# Shaping a minibinder against a HigA family antitoxin

A phenylalanine stands out from one helix of the target, an aromatic ring among mostly polar and charged neighbours. The target is a HigA family addiction module antitoxin from the Rhizobium/Agrobacterium group, and its partner is a helical minibinder of 66 residues. All structures and binding effects here are computed predictions, not laboratory measurements.

Target sequence: MRHVSPLDGPTAEPSGPGSALADLLKKINVSQEDFADAIQTSRFTVNQIVNGKRKVTTAMALKIAKSTNTSAAFWLNLQRDVDAYEAHLRIAEELEAVRVVRKATPPELLVVHLD

Starting binder: SDLDEEAQEFLDYLDDQPDDPLLGEAKEALAVYRANPGLSRRDRRRIIRFIGDLMMEYEDERRRAQ

Predicted structure:
């Protein structure tokens, strides 16, 4: 029986809100310049968000959501996944020192009753 | 404000770049923005858009040169 270890951290980099925005704008045939005008920001800022060089803040998520008739939570959740991934990488050594106060259920107890 | 936050992001970007005439112009326009907090929101947004256009042109030219 193969044991499944808890993840020590994220195993895949999330795609993030930037790529999702790029895909949406392409699908609806809206240029970055026209979109920037719609949400009252610069084309440069939209370009940086699309390329993952600028984070989507709560205020920006609200503007994107309203302009595209999507939920702000969708954009915020994508940004949160990126933030969690980056934080995990940043504090990986610190996490090694964090003490486990609740042990996982041993996997052998889960397997014995399946056969 | 949202414009002040965008201007700060522009400053951080410009500090990371090598010298370039387009970015020199962007830095001067950013200094004008910061020296004139009494301008209307409309005028301040026009300055921010102008700075963004310069930085976008720089990015486009850098890509073509690569």
């Amino acid at each position: 029986m193969r044991h499944v270890s808890p993840l020590d951290g994220p195993t895949a980099e999330p795609s993030g809100p930037g790529s999702a925005l790029a895909d949406l704008l392409k699908k609806i045939n809206v240029s970055q310049e026209d979109f920037a005008d719609a949400i009252q920001t610069s084309r440069f800022t939209v370009n940086q968000i699309v390329n993952g060089k600028r984070k989507v803040t709560t205020a920006m998520a609200l503007k994107i959501a309203k302009s595209t008739n999507t939920s702000a939570a969708f954009w915020l959740n994508l940004q949160r996944d990126v933030d969690a991934y980056e934080a995990h990488l940043r504090i990986a050594e610190e996490l090694e020192a964090v003490r486990v106060v609740r042990k996982a259920t041993p996997p052998e107890l889960l397997v014995v009753h399946l056969d | 404000s949202d414009l002040d936050e965008e201007a700060q992001e522009f400053l951080d970007y410009l500090d990371d770049q090598p010298d370039d005439p387009l970015l020199g112009e962007a830095k001067e326009a950013l200094a004008v923005y910061r020296a004139n907090p009494g301008l209307s929101r409309r005028d301040r947004r026009r300055i921010i858009r102008f700075i963004g256009d310069l930085m976008m042109e720089y990015e486009d030219e850098r890509r073509r040169a690569q």

Initially, the binder's Phe10 and Tyr13 (helix 1) and Met55 and Met56 (helix 3) gather around target Phe44, while binder Glu6 hydrogen-bonds to target Thr41, Ser42 and Thr45. Every substitution is in the binder, and each mutant is compared with the incumbent, the best design so far.

## Aspartate in place of Met56

Taken on its own, this substitution is predicted to disfavor binding strongly. Met56 lies against target Arg43, Phe44 and Asn47, whereas the mutant cannot be placed reliably. A short, charged side chain probably covers the ring poorly and is costly to bury.

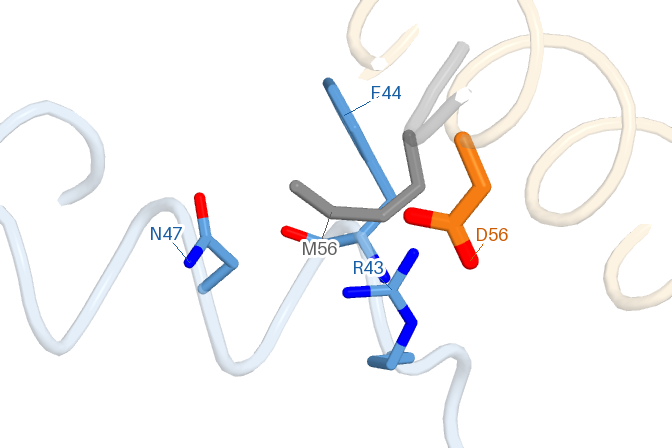
Aspartate (orange) in place of Met56 (gray), with target Arg43, Phe44 and Asn47 (blue). These views use one predicted model apiece and draw its polar contacts as dashes; the discussion ignores those that don't recur across predictions.

## Phenylalanine in place of Glu9, lysine in place of Tyr13, leucine in place of Arg63

With these changes, the binder's predicted hold is looser. Phe9 reaches target Phe44 and Gln48 as well as Arg54, Lys13 adds a hydrogen bond to target Gln48, and position 63 still makes no lasting contact. Binder Glu6, however, trades its bonds to target Ser42 for a salt bridge with Arg54, which may outweigh the additions.

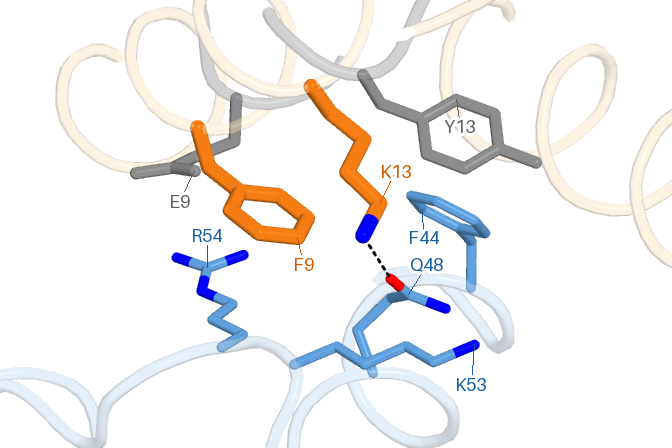
Phenylalanine in place of Glu9 and lysine in place of Tyr13, with target Phe44, Gln48 and Arg54.

## Arginine in place of Asp2 and Tyr13, phenylalanine in place of Arg45

Once these are introduced, the design becomes a far weaker binder in prediction, with no dependable bound arrangement. In helix 1, Asp2 pairs with target Lys63, which arginine could repel. Contacts with target Phe44 and Gln40 are also at stake, so the cause is not isolated.

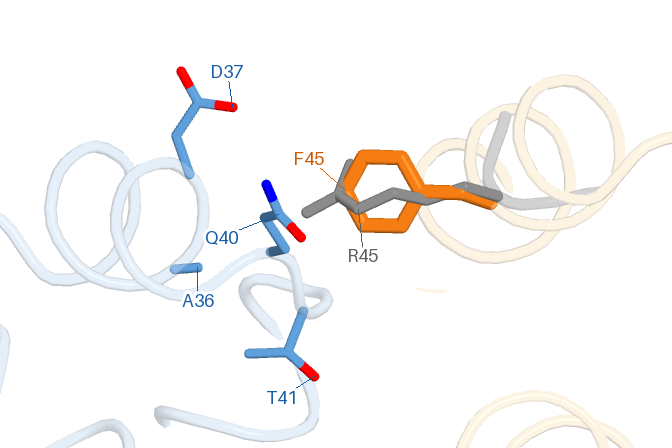
Phenylalanine in place of Arg45, with target Asp37, Gln40 and Thr41.

## Serine in place of Phe10, histidine in place of Arg45, valine in place of Gly52

The computed consequence for complex formation is a large loss, and the binder's placement becomes uncertain. Serine removes an aromatic partner of target Phe44, valine may crowd that ring from helix 3, and histidine may not reach the target's Thr41 backbone as arginine does.

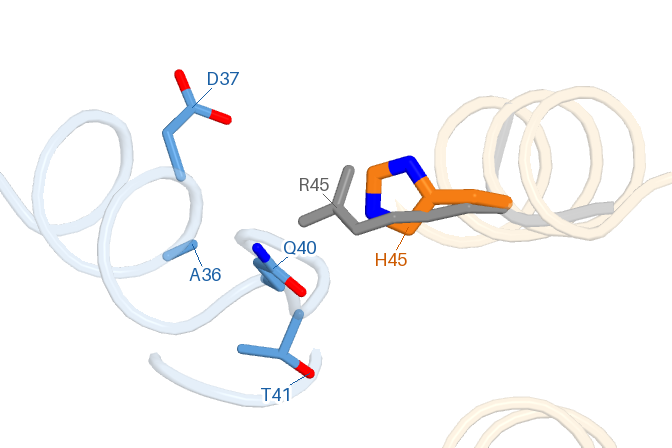
Histidine in place of Arg45, overlaid on the incumbent's pose, with target Gln40 and Thr41.

## Aspartate in place of Arg45

The predicted binding outlook is strongly negative. From helix 3, Arg45 rests against target Gln40 and hydrogen-bonds to the Thr41 backbone; with aspartate, no convincing complex forms. It is probably too short for those contacts and may be repelled by target Asp37.

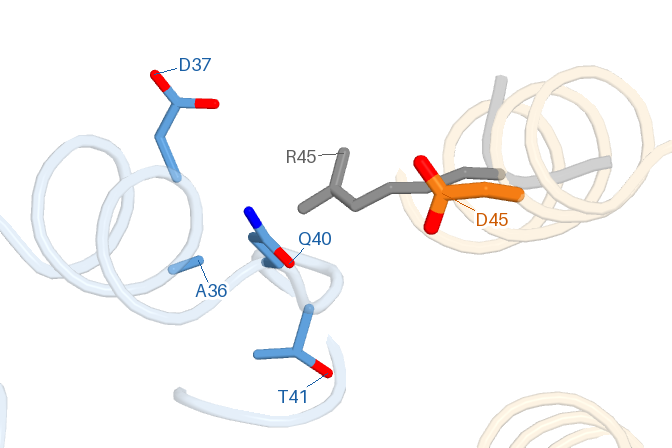
Aspartate in place of Arg45, with target Asp37, Gln40 and Thr41.

## Glutamine in place of Glu6, arginine in place of Glu9 and Glu59

Modelled binding is greatly diminished by this trio, and no trustworthy interface emerges. Glutamine may weaken the hydrogen bonds at position 6, while the arginines bring positive charge toward target Arg54 and Lys53.

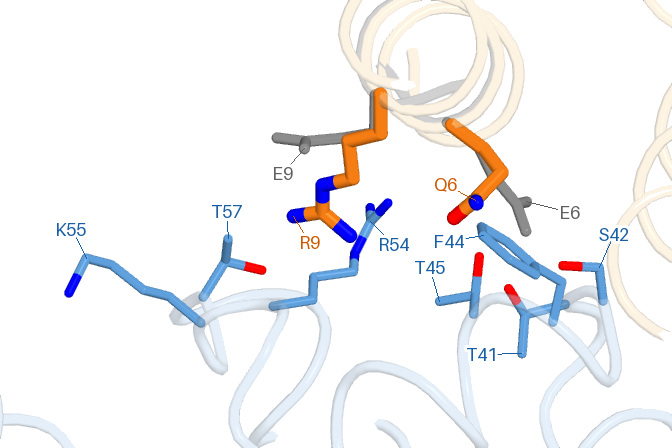
Glutamine in place of Glu6 and arginine in place of Glu9, overlaid on the incumbent's pose, with target Thr41, Ser42, Thr45 and Arg54.

## Glutamine in place of Asp2, lysine in place of Tyr13, aspartate in place of Met56

Taken together, these are predicted to disfavor binding heavily, leaving the complex unresolved. Asp56 does as much alone and may suffice here. Any further cost of losing the salt bridge to target Lys63, or the tyrosine beside target Phe44, is hidden.

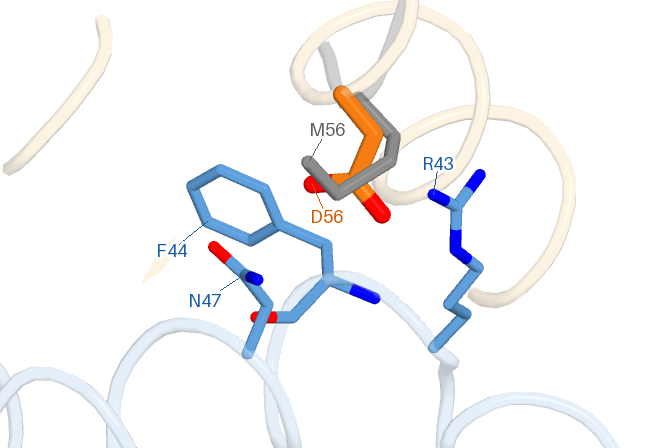
Aspartate in place of Met56, overlaid on the incumbent's pose, with target Arg43, Phe44 and Asn47.

## Aspartate in place of Glu6

This change loosens the binder's predicted hold. Aspartate keeps the charge and forms a salt bridge with target Arg54, but loses the hydrogen bonds to target Thr41, Ser42 and Thr45. It is one methylene shorter, which suggests that charge without reach is insufficient here.

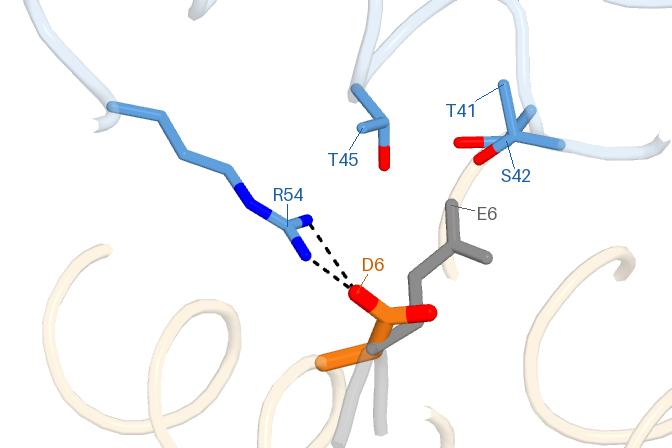
Aspartate in place of Glu6, with target Thr41, Ser42, Thr45 and Arg54.

## Glutamate in place of Asp2, serine in place of Phe10, isoleucine in place of Arg41

Once these are made, the binder is expected to be much weaker, and its position is ill defined. Glu2 preserves the charge facing target Lys63, and binder Arg41 only grazes target Gln40. Losing Phe10 from beside target Phe44 is therefore the likeliest cause, though it is not tested alone.

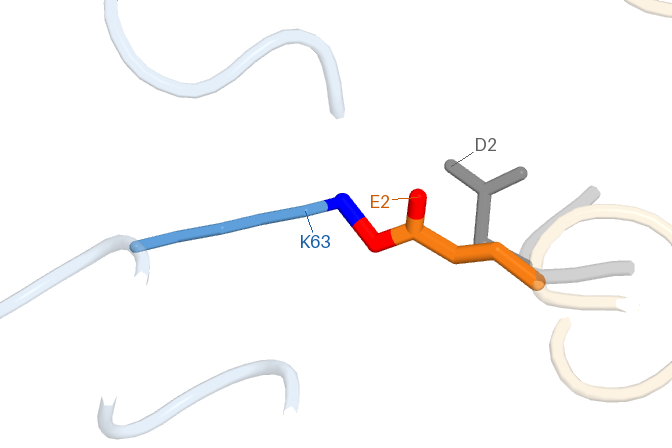
Glutamate in place of Asp2, with target Lys63.

## Tyrosine in place of Arg45

The predicted outlook for binding is positive, and this mutant replaces the starting design as the incumbent. Tyrosine keeps the contact with target Gln40 and the bond to the Thr41 backbone, and adds packing against Thr41. Binder Glu6 also settles against target Thr41 and Thr45. The ring plausibly gives a snugger fit while preserving a hydrogen-bonding group.

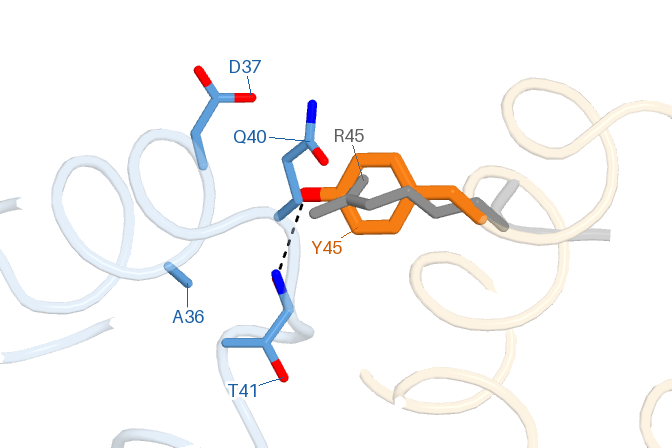
Tyrosine in place of Arg45, with target Asp37, Gln40 and Thr41.

## Alanine in place of Leu39

Computed binding is essentially unaffected by this loop substitution, which is not kept. Neither side chain steadily touches the target. A salt bridge appears between binder Asp53 and target Arg43, without evident benefit.

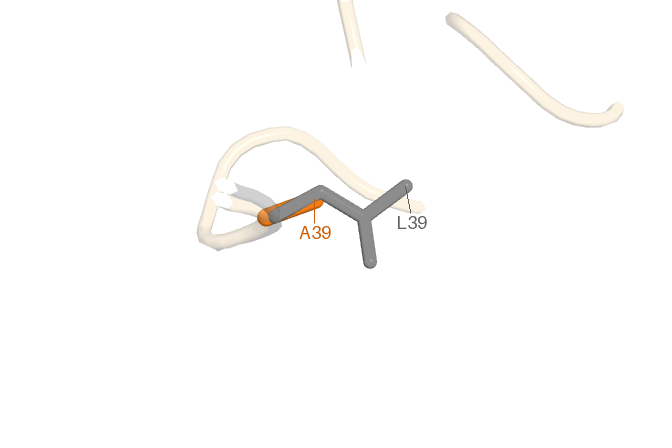
Alanine in place of Leu39, with no target residue near enough to draw.

## Aspartate in place of Glu9

By itself, this helix 1 substitution appears binding-neutral in prediction, so the incumbent stays. Aspartate still lies against target Arg54 and adds a salt bridge to it. Competition from water may make that pairing worth little.

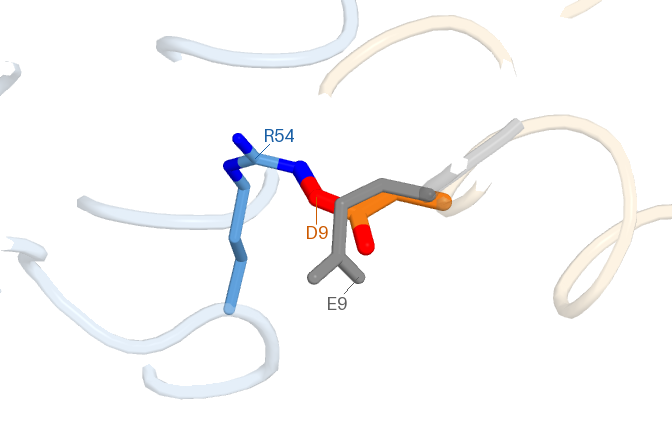
Aspartate in place of Glu9, with target Arg54.

## Serine in place of Glu5, lysine in place of Glu9, tyrosine in place of Met55

The modelled effect is a far looser hold, with no reliable binding geometry. Lysine may repel target Arg54, and tyrosine may be too bulky beside target Phe44. Binder Glu5, in helix 1, only brushes target Thr57 and Ala59, making it a less obvious suspect.

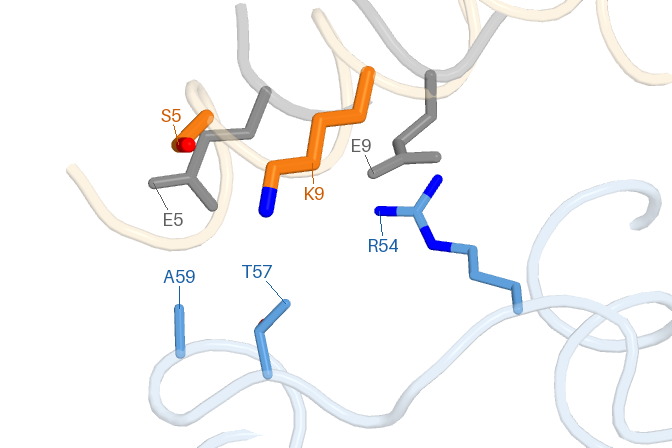
Lysine in place of Glu9 and serine in place of Glu5, overlaid on the incumbent's pose, with target Arg54, Thr57 and Ala59.

## Aspartate in place of Glu9, leucine in place of Tyr45 and Met55

With these introduced, the design is predicted to bind more tightly and becomes the incumbent. Asp9 forms its salt bridge with target Arg54, and Leu55 takes over the packing against target Phe44. Leu45 keeps contact with target Gln40 but gives up Thr41, while binder Arg49 gains hydrogen bonds to the target backbone at Ala36, Asp37 and Thr41. The smaller leucine may make room for that arginine, but no single substitution can take the credit.

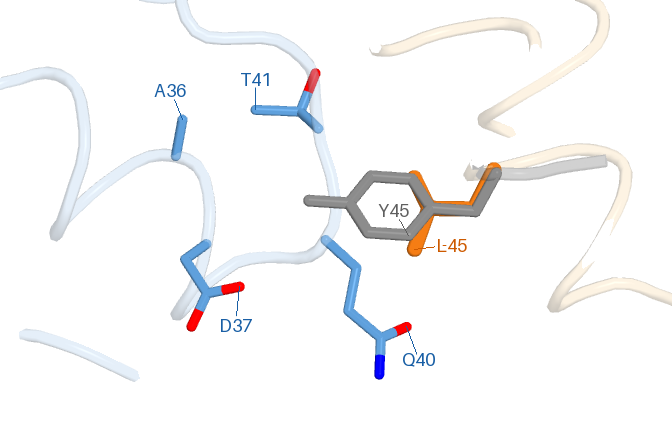
Leucine in place of Tyr45, with target Ala36, Asp37, Gln40 and Thr41.

## Methionine in place of Tyr13

The computed outlook for binding is negative, so tyrosine stays. Methionine touches target Gln48 as well as Phe44, and binder Glu59 now leans on that ring too. These contacts do not explain the loss; perhaps an aromatic partner suits the ring better.

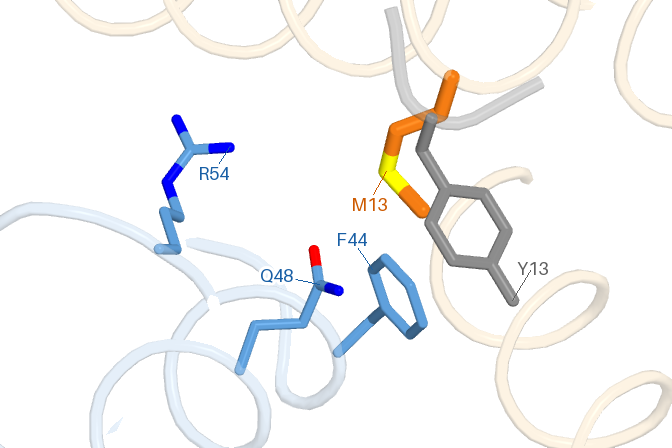
Methionine in place of Tyr13, with target Phe44, Gln48 and Arg54.

## Aspartate in place of Glu59

Predicted binding is about unchanged by this helix 3 substitution, and the incumbent stands. Both acids merely skim target Phe44, Gln48 and Lys53, with aspartate also near Asn47, so shortening probably sacrifices little.

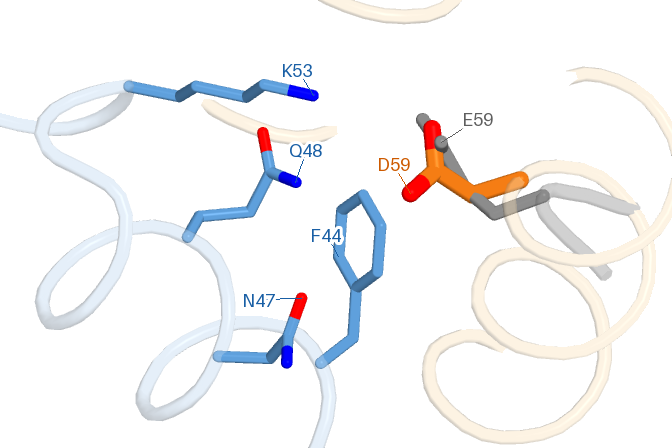
Aspartate in place of Glu59, with target Phe44, Asn47, Gln48 and Lys53.

## The resulting design and what the target wants

The best design carries aspartate in place of Glu9 and leucine in place of both Arg45 and Met55. It is predicted to bind far better than the start, with a confidently modelled interface.

Final binder: SDLDEEAQDFLDYLDDQPDDPLLGEAKEALAVYRANPGLSRRDRLRIIRFIGDLLMEYEDERRRAQ

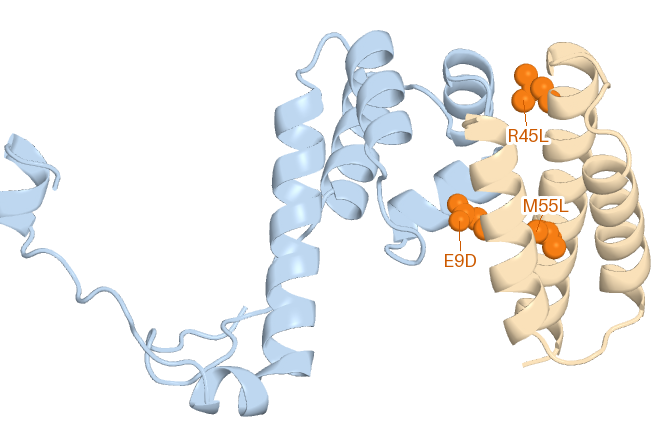
The final complex, with the target pale blue, the binder pale orange and side chains that differ from the start as orange spheres.

The predictions favor a hydrophobic surround for target Phe44: aromatic rings at binder positions 10 and 13, leucine or methionine at 55, and methionine at 56. They also favor glutamate at binder position 6, long enough to reach target Thr41, Ser42 and Thr45. Position 45 does best with tyrosine or, alongside the other final substitutions, leucine against target Gln40, next to binder Arg49 bonding to the target backbone.

Around this core the charges are largely complementary, with binder Asp2, Asp9, Arg49 and Asp53 pairing with target Lys63, Arg54, Asp37 and Arg43 respectively, although an extra salt bridge need not improve predicted binding. The clearest things to avoid are aspartate at binder positions 6, 45 and 56, and methionine at 13. Serine at 10 and positive charges at 2, 9 or 13 also look unfavorable, but that evidence comes only from combined substitutions.